An isoleucine on a helix stands out at this binding site, with two aromatic rings of the starting antibody resting against it. It belongs to the target, a halobacterial output domain-containing protein from Halobacteria, shown here as what may be a single domain.

Target sequence: MSSVSNVVIRHRFDWSNTSPSSAIIAAIAAIENVNPMHLDLVLYRHIDPTALDTLVATDERIAVSFSLDDYLISIEGSDLTVRNR

Starting antibody Fv: VH: EVQLVQSGAEVKKPGASVKVSCKASGYTFTSYFMHWVRQAPGQGLEWIGGIYPFKGTAKYRQKFQGRVTMTADTSTSTVYMELSSLRSEDTAVYYCARFLDDSGDDDDDYAFSVWGQGTLVTVSS VL: DVQVTQSPSSLSASVGDRVTITCRSSQSIDPSNLFLILSWYLHKPGKAPQLLIYETSKLHSGVPDRFSGSGSGTDFTLTISSLQPEDFATYYCMQSSIMSATFGQGTKVEIK

Predicted structure:
């Protein structure tokens, strides 16, 4: 049983139309109601956005999880999930 | 069962304040956004603002900025909306509504799927 | 602020009629505008609003399949394929993000 995280967003994307890094920035911007322009640097401090985007684009079986501030970010196939930590 | 239960009707004079409560049950309170919507007599639905209980942060429609305050009490799973400097135009039914519908582990709805029963606030001299 | 306009503001119809309501938003909903959502609600006097359609075309659980939604960009449509007695109500479209929302002004569907 998990006592530390709950789903805030789960959204399916077409990664050929939207990069995973852009989707994460958009999700956090929407949750926090802030301008996404300032979130590029925040994301970069936690994961290499280019490496993330490349990895997800190469194989739909890839699952990636990492922490971003108060959130746990997961990508599984076409699904982006953001959880409270 | 997910439920939002609001406080009872209020009658107020112009210039007063009103504080409406919305008690949530049946889900993880801090994981969902709570919004307030009103309908004045003869008018359409009007969004007032929303709050993210996990962080306690709120956003208000510009029209209400400065007159509305939304707060969340996680210990009681309750959101409050306080509207000050009341005018006759503030007479309305006030609804709380949960944003996002938890359809299990797969998909969430990005809409107001769960609503409170409404609270009539009457502002009269 | 986003502007959302519905048409018509009211209409009269008979049971069995096909009803179409349109919604236009000042902000485009397309792949580049992530998390901008268009949804439709039904509202009857004395009751809380009810969600009908979310994400433009997805039917909310328990909503009859005579309701459908379509559209893209700035133009959206709610269709009731065969109007039933319980469908006489006011309908609202709403454009939202996670922390903001704008309702259209509403469309009252009345019995002819």
């Amino acid at each position: 049983m998990s006592s530390v995280s709950n789903v805030v967003i789960r959204h399916r994307f077409d990664w050929s139309n939207t990069s995973p890094s852009s989707a994460i920035i958009a999700a956090i911007a929407a949750i926090e109601n802030v301008n996404p322009m300032h979130l590029d640097l925040v994301l970069y401090r936690h994961i290499d956005p280019t490496a993330l985007d490349t990895l997800v684009a190469t194989d739909e079986r890839i699952a990636v999880s990492f922490s971003l501030d108060d959130y746990l970010i997961s990508i599984e196939g076409s699904d982006l999930t953001v959880r409270n930590r | 069962e997910v439920q939002l239960v609001q406080s009872g009707a209020e009658v107020k004079k112009p210039g007063a304040s009103v504080k409406v409560s919305c008690k949530a049950s049946g889900y993880t309170f801090t994981s969902y956004f709570m919004h307030w919507v009103r309908q004045a007599p003869g008018q359409g639905l009007e969004w007032i603002g929303g709050i993210y209980p996990f962080k306690g942060t709120a956003k208000y429609r510009q029209k209400f900025q400065g007159r509305v305050t939304m707060t969340a009490d996680t210990s009681t799973s309750t959101v409050y909306m306080e509207l000050s400097s009341l005018r006759s135009e503030d007479t309305a039914v006030y609804y709380c509504a949960r944003f996002l519908d938890d359809s299990g582990d797969d998909d969430d709805d990005y809409a107001f799927s769960v609503w409170g029963q409404g609270t009539l606030v009457t502002v009269s001299s | 602020d986003v502007q959302v306009t519905q048409s018509p503001s009211s209409l009269s119809a008979s049971v069995g009629d096909r009803v179409t309501i349109t919604c236009r938003s000042s902000q485009s909903i397309d792949p580049s505008n992530l998390f901008l959502i268009l949804s439709w609600y039904l509202h009857k006097p004395g009751k809380a609003p009810q969600l009908l359609i979310y994400e433009t075309s997805k039917l909310h659980s328990g909503v009859p399949d005579r309701f459908s939604g379509s559209g893209s960009g700035t133009d959206f449509t709610l269709t009731i394929s065969s109007l039933q007695p319980e469908d006489f109500a006011t309908y609202y479209c709403m454009q939202s993000s996670i922390m903001s929302a704008t309702f259209g002004q509403g469309t009252k569907v009345e019995i002819k």

Every structure and outcome here comes from computation, and none from measurement. H: and L: mark the antibody's heavy and light chains, while target residues have no prefix. Numbering runs sequentially along each chain. Each mutant is built on, and compared with, the template, meaning the best design so far.

## A longer polar side chain in CDR-H1

Q: H:Thr28 only brushes Asn6. What follows from changing H:threonine 28 to glutamine?

A: Predicted binding is essentially unchanged, so the template stays. H:Gln28 forms a hydrogen bond with Ser5, which may offer little advantage over bonding to water.

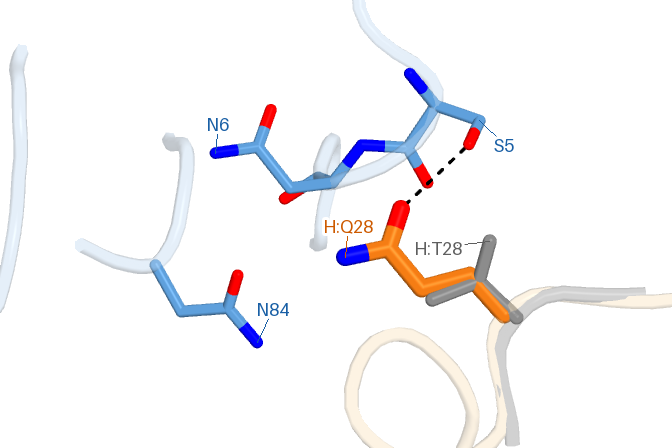
H:threonine 28 to glutamine, with the old side chain in gray, the new one in orange, and the target's Ser5, Asn6 and Asn84 in blue. Each close-up shows one of several predicted models, with close polar atoms joined by dashes; only those that persist from model to model count as bonds in the text.

## Edits across three loops

Q: The backbone of H:Asp105 hydrogen-bonds to Arg10. L:Phe35 sits against Ile9, His11, Phe13, Ala26 and Ala27, and L:Ile98 against Ile9 and Ala30. What about combining H:aspartate 105 to phenylalanine, L:phenylalanine 35 to arginine and L:isoleucine 98 to leucine?

A: The combination is predicted to impair binding and is dropped. The mutant cannot be placed reliably on the target. Putting a charge into the largely nonpolar patch under L:Phe35 is a plausible cause, but no edit is isolated.

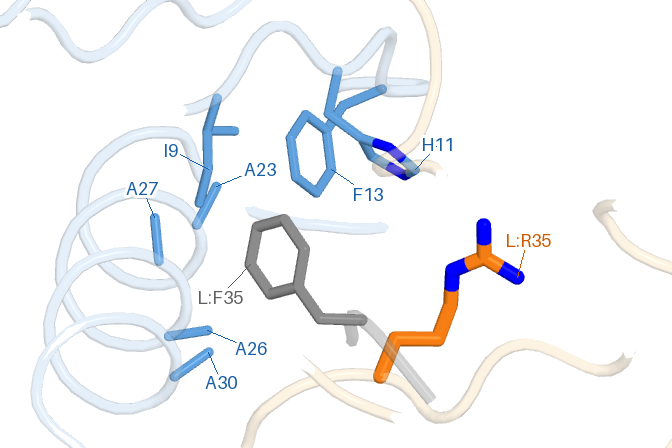
L:phenylalanine 35 to arginine, overlaid on the template's pose near Ile9, His11, Phe13, Ala26 and Ala27.

## An acid in CDR-H3

Q: H:Leu100 makes glancing contact with Val8. How does H:leucine 100 to aspartate fare?

A: It is predicted to impair binding, and the leucine stays. No dependable complex emerges. So light a contact hardly explains this, though the leucine may support the loop's shape.

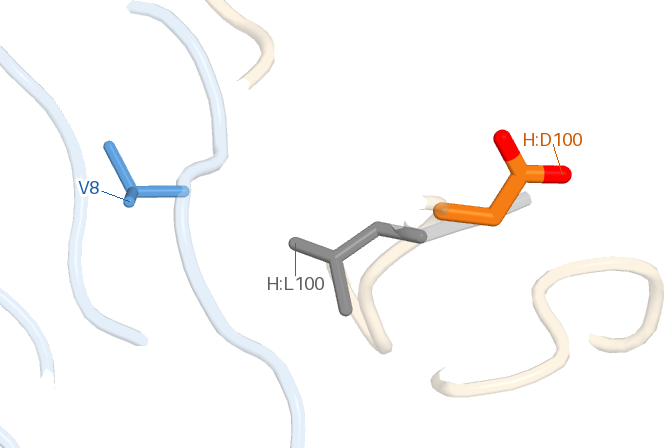
H:leucine 100 to aspartate, beside Val8.

## Removing a hydroxyl

Q: H:Tyr52 leans on Ile31 and hydrogen-bonds to Asn84. What does H:tyrosine 52 to phenylalanine do?

A: This edit is predicted to improve binding, and the mutant becomes the template. The ring gives up its hydrogen bond but now touches both Val8 and Ile31, a nonpolar pair that probably suits phenylalanine better. Elsewhere, H:Thr28 meets Ser5, H:Phe54 reaches Tyr71, and H:Asp101 forms a backbone-to-backbone hydrogen bond with Arg10.

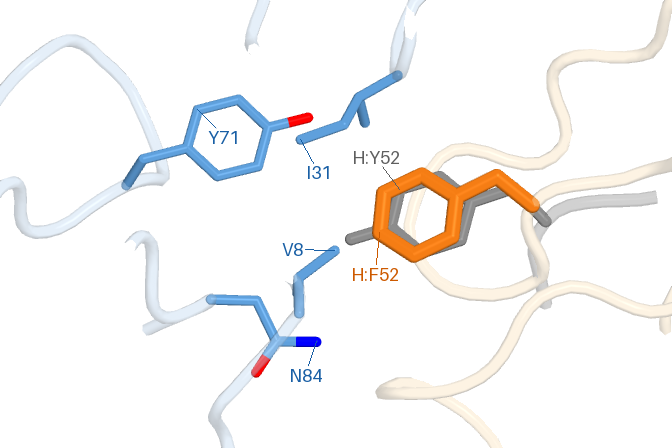
H:tyrosine 52 to phenylalanine, with Val8, Ile31, Tyr71 and Asn84.

## A ring in CDR-H3

Q: H:Asp109 has no lasting contact with the target. Does changing H:aspartate 109 to tyrosine matter?

A: Yes, it is predicted to impair binding and is not kept. The bound arrangement becomes uncertain, and direct contacts offer no explanation.

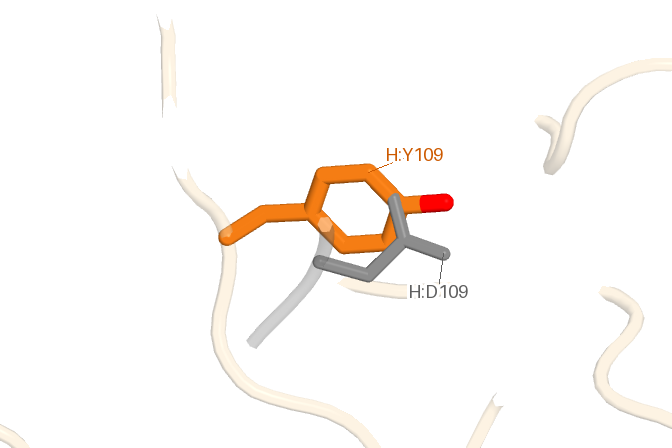
H:aspartate 109 to tyrosine, with no target residue near enough to draw.

## CDR-H1 and CDR-H2 together

Q: H:Ser31 hydrogen-bonds to the Ser5 backbone, H:Phe52 covers Val8 and Ile31, and H:Phe54 lies against Asp70, Tyr71 and Asn84. What happens with H:serine 31 to leucine, H:phenylalanine 52 to leucine and H:phenylalanine 54 to glutamine?

A: Together they are predicted to impair binding severely, so the template stands. No trustworthy binding mode is found. Two rings and a hydroxyl disappear at once, and their contributions cannot be separated here.

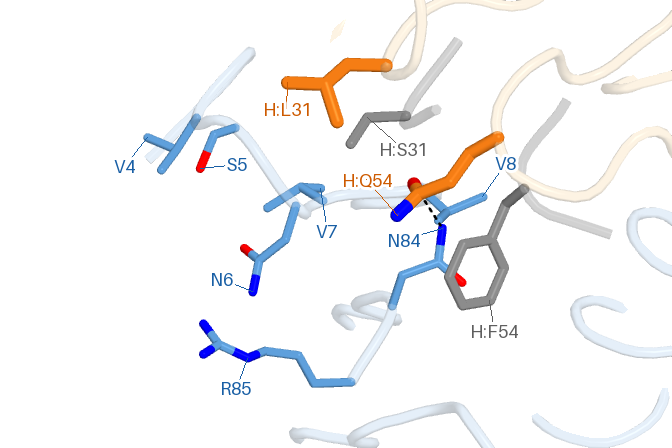
H:serine 31 to leucine and H:phenylalanine 54 to glutamine, near Ser5, Asn6, Val8 and Asn84.

## Reversing a charge

Q: H:Asp101 touches Ile9, hydrogen-bonds to His11 and pairs backbones with Arg10. What comes of H:aspartate 101 to arginine?

A: Binding is predicted to stay about the same, and the template is retained. H:Arg101 merely grazes Val7 and Arg10. H:Ser103 loses its hydrogen bonds to the Arg10 and Arg12 backbones, while new ones link H:Ser31 to Asn84 and H:Tyr110 to the Arg10 backbone. The gains and losses may cancel.

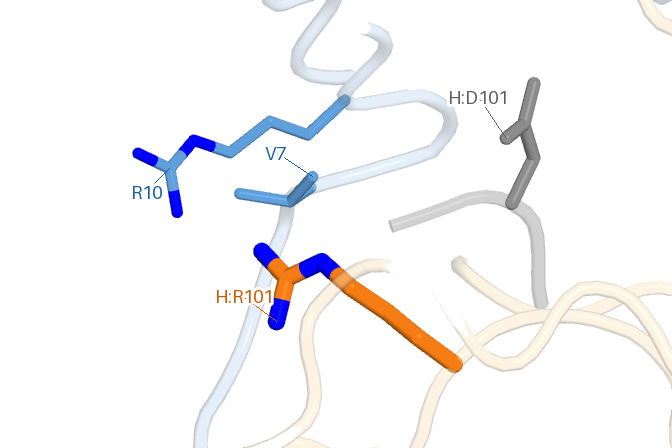
H:aspartate 101 to arginine near Val7 and Arg10, with the template overlaid on the mutant's pose.

## From ring to branch

Q: H:Phe54 rests on Asp70, Tyr71 and Asn84. What is the effect of H:phenylalanine 54 to valine?

A: The edit is predicted to impair binding greatly and is discarded. The mutant has no well-defined position on the target. Valine is also hydrophobic, so the ring's reach and flat face probably matter.

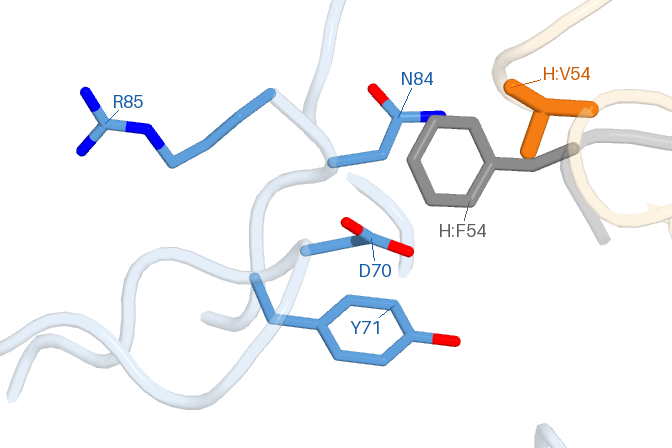
H:phenylalanine 54 to valine, overlaid on the template's pose beside Asp70, Tyr71, Asn84 and Arg85.

## A threonine in CDR-H2

Q: H:Ala58 just skims Asn33. How about H:alanine 58 to threonine?

A: Predicted binding improves, making this the new template. H:Thr58 hydrogen-bonds to Asn33 through its own backbone, and H:Ser31 gains a bond to Asn84. The branched side chain may therefore act indirectly, by settling the local backbone.

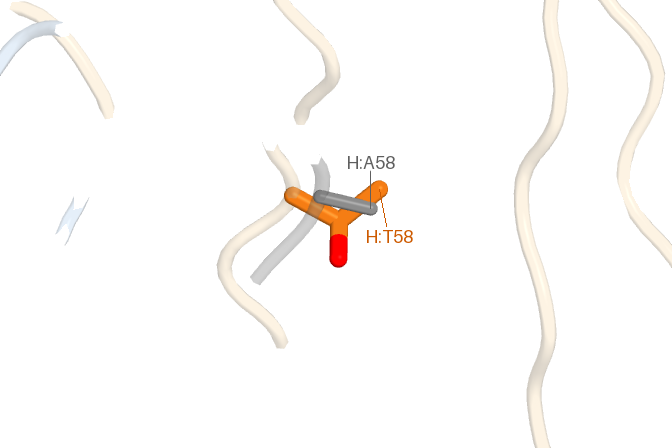
H:alanine 58 to threonine, with no target residue close enough to show.

## Changes on both chains

Q: H:Asp101 hydrogen-bonds to His11 and the Arg10 backbone, while L:Ile37 and L:Ser97 make no consistent target contact. What if H:aspartate 101 to arginine comes with L:isoleucine 37 to serine and L:serine 97 to tyrosine?

A: The trio is predicted to improve binding, and all three edits enter the template. H:Arg101 lies along Val7 and hydrogen-bonds to the Val7 and Val8 backbones. L:Tyr97 covers Ala30, while L:Ser37 still has no steady partner. H:Tyr110 gains a bond to His11, although H:Thr57 leaves Glu32 and L:Leu34 leaves Thr18 and Ala26.

Arginine alone was neutral on an earlier template, so the gain may come from the light-chain edits or from the combination.

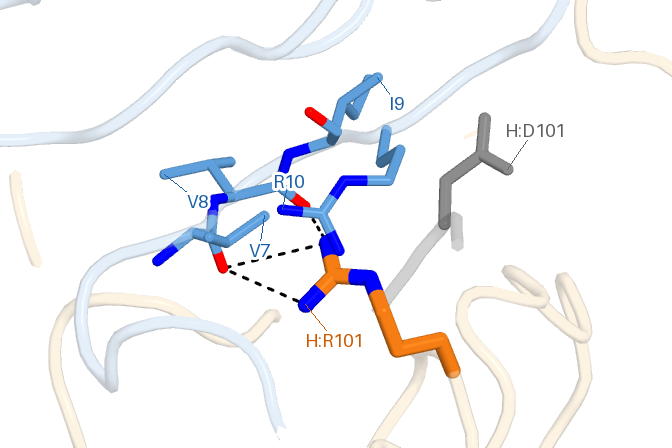
H:aspartate 101 to arginine beside Val7, Val8, Ile9 and Arg10, with the previous template overlaid on the new pose.

## From charge to ring

Q: H:Lys55 forms salt bridges with Glu32 and Asp70 and lies against Asp70 and Tyr71. What does H:lysine 55 to tyrosine bring?

A: It is predicted to impair binding sharply, so lysine remains. The complex cannot be modelled with confidence. A neutral ring cannot form either salt bridge, which likely accounts for much of the loss.

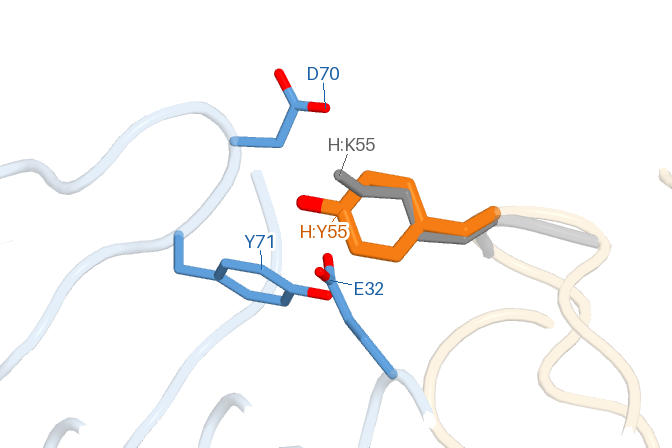
H:lysine 55 to tyrosine, overlaid on the template's pose with Glu32, Asp70 and Tyr71.

## A different positive charge

Q: With H:Lys55 bridging the same two acids and touching Tyr71, what about H:lysine 55 to arginine?

A: This too is predicted to impair binding, though less drastically, and it is set aside. H:Arg55 keeps both salt bridges but rests against Glu32 instead of Asp70 and Tyr71. H:Thr57 regains Glu32, while H:Asp108 loses its hold on Arg10. Shape apparently matters alongside charge, with slender lysine fitting better.

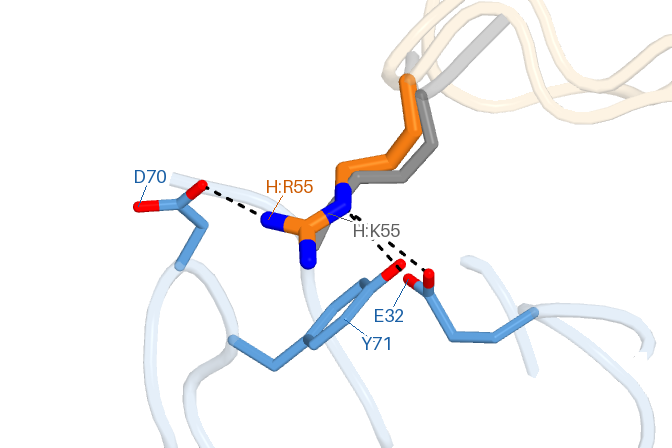
H:lysine 55 to arginine, among Glu32, Asp70 and Tyr71.

## Glycine in CDR-L3

Q: L:Ile98 nestles against Ile9, Ala30 and Ile31. How does L:isoleucine 98 to glycine turn out?

A: Predicted binding is badly impaired, and the isoleucine is kept. No clear bound arrangement remains. Glycine probably leaves a gap over this hydrophobic patch and may also loosen the loop.

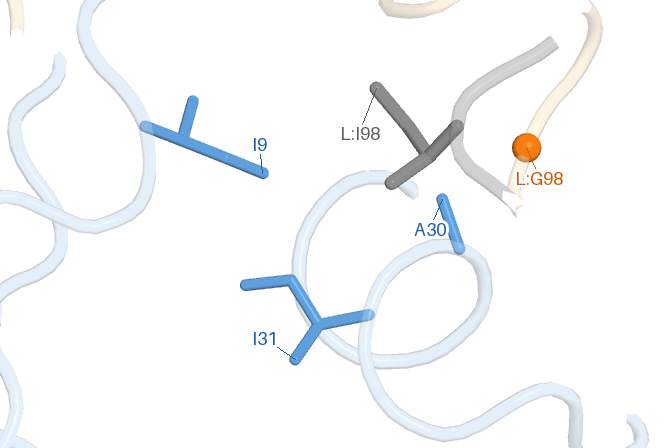
L:isoleucine 98 to glycine, with Ile9, Ala30 and Ile31.

## Neutralizing an acid

Q: H:Asp106 has only a faint contact with Arg10. What results from H:aspartate 106 to threonine?

A: The change is predicted to impair binding and is not carried forward. H:Thr106 does hydrogen-bond to Arg12, and H:Thr57 touches Glu32 again, so the contacts do not explain the decline. Losing a negative charge near two target arginines might.

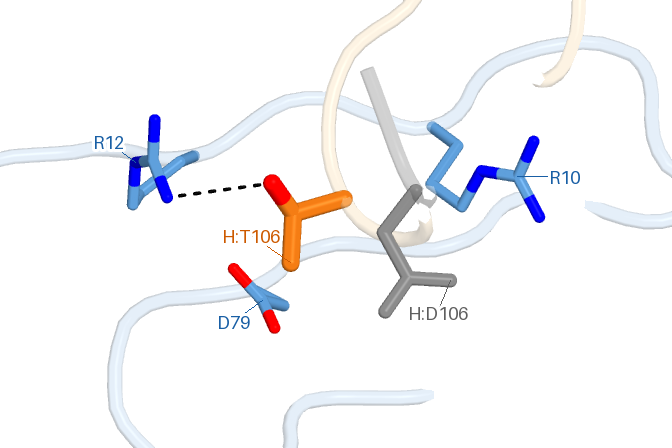
H:aspartate 106 to threonine near Arg10, Arg12 and Asp79, with the template overlaid on the mutant's pose.

## Glycine in CDR-H2

Q: H:Phe54 still spans Asp70, Tyr71 and Asn84. What happens with H:phenylalanine 54 to glycine?

A: Removing the ring is predicted to impair binding heavily, and the template holds. H:Gly54 scarcely reaches Asn84, H:Thr30 and H:Ser31 lose their hydrogen bonds to that residue, and H:Lys55 no longer lies snugly against Asp70. Taken with the valine mutant, this suggests that the ring both fills space and steadies its neighbours.

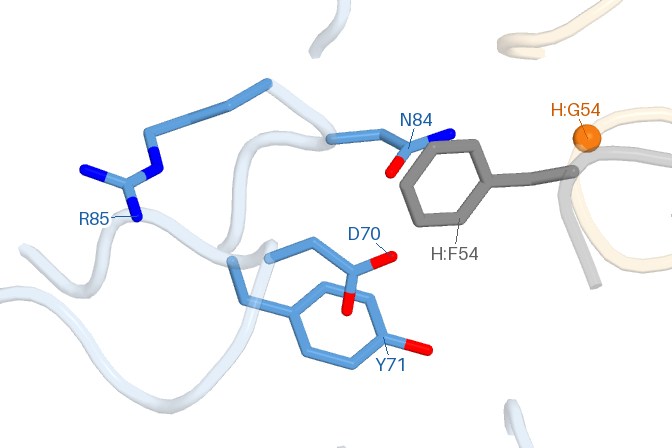
H:phenylalanine 54 to glycine, beside Asp70, Tyr71, Asn84 and Arg85.

## What this target wants

The best design overall: VH: EVQLVQSGAEVKKPGASVKVSCKASGYTFTSYFMHWVRQAPGQGLEWIGGIFPFKGTTKYRQKFQGRVTMTADTSTSTVYMELSSLRSEDTAVYYCARFLRDSGDDDDDYAFSVWGQGTLVTVSS VL: DVQVTQSPSSLSASVGDRVTITCRSSQSIDPSNLFLSLSWYLHKPGKAPQLLIYETSKLHSGVPDRFSGSGSGTDFTLTISSLQPEDFATYYCMQSYIMSATFGQGTKVEIK

It carries H:tyrosine 52 to phenylalanine, H:alanine 58 to threonine, H:aspartate 101 to arginine, L:isoleucine 37 to serine and L:serine 97 to tyrosine. Together these are predicted to improve binding greatly over the start, with a confidently modelled interface.

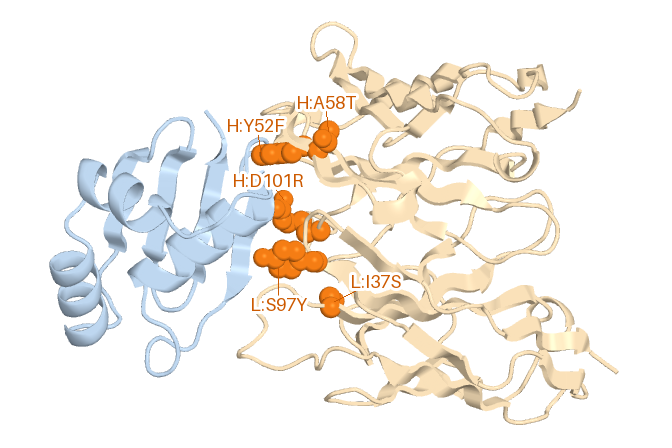
The whole final complex, with the target in pale blue, the antibody in pale orange and side chains that differ from the start as orange spheres.

The predictions favor substantial hydrophobic side chains over the target's nonpolar strand and helix surface. H:Phe33 and H:Phe52 cover Val8 and Ile31, with phenylalanine preferred to tyrosine at H:52. L:Phe35 and L:Ile98 cover the patch around Ile9 and Ala30, which L:Tyr97 also reaches.

Beside Asp70 and Tyr71, they favor an aromatic ring at H:54 and lysine at H:55, whose charge also reaches Glu32. Hydrogen bonds complete the modelled interface: CDR-H1 engages Ser5 and Asn84, the H:Thr58 backbone meets Asn33, and H:Arg101, H:Asp108 and H:Tyr110 follow the stretch from Val7 to His11.

The predictions argue against shrinking H:Phe54 or L:Ile98, replacing H:Lys55 even with arginine and, less certainly, putting a charge at L:35. They also favor keeping H:Leu100, H:Asp106 and H:Asp109, even though these touch the target little or not at all.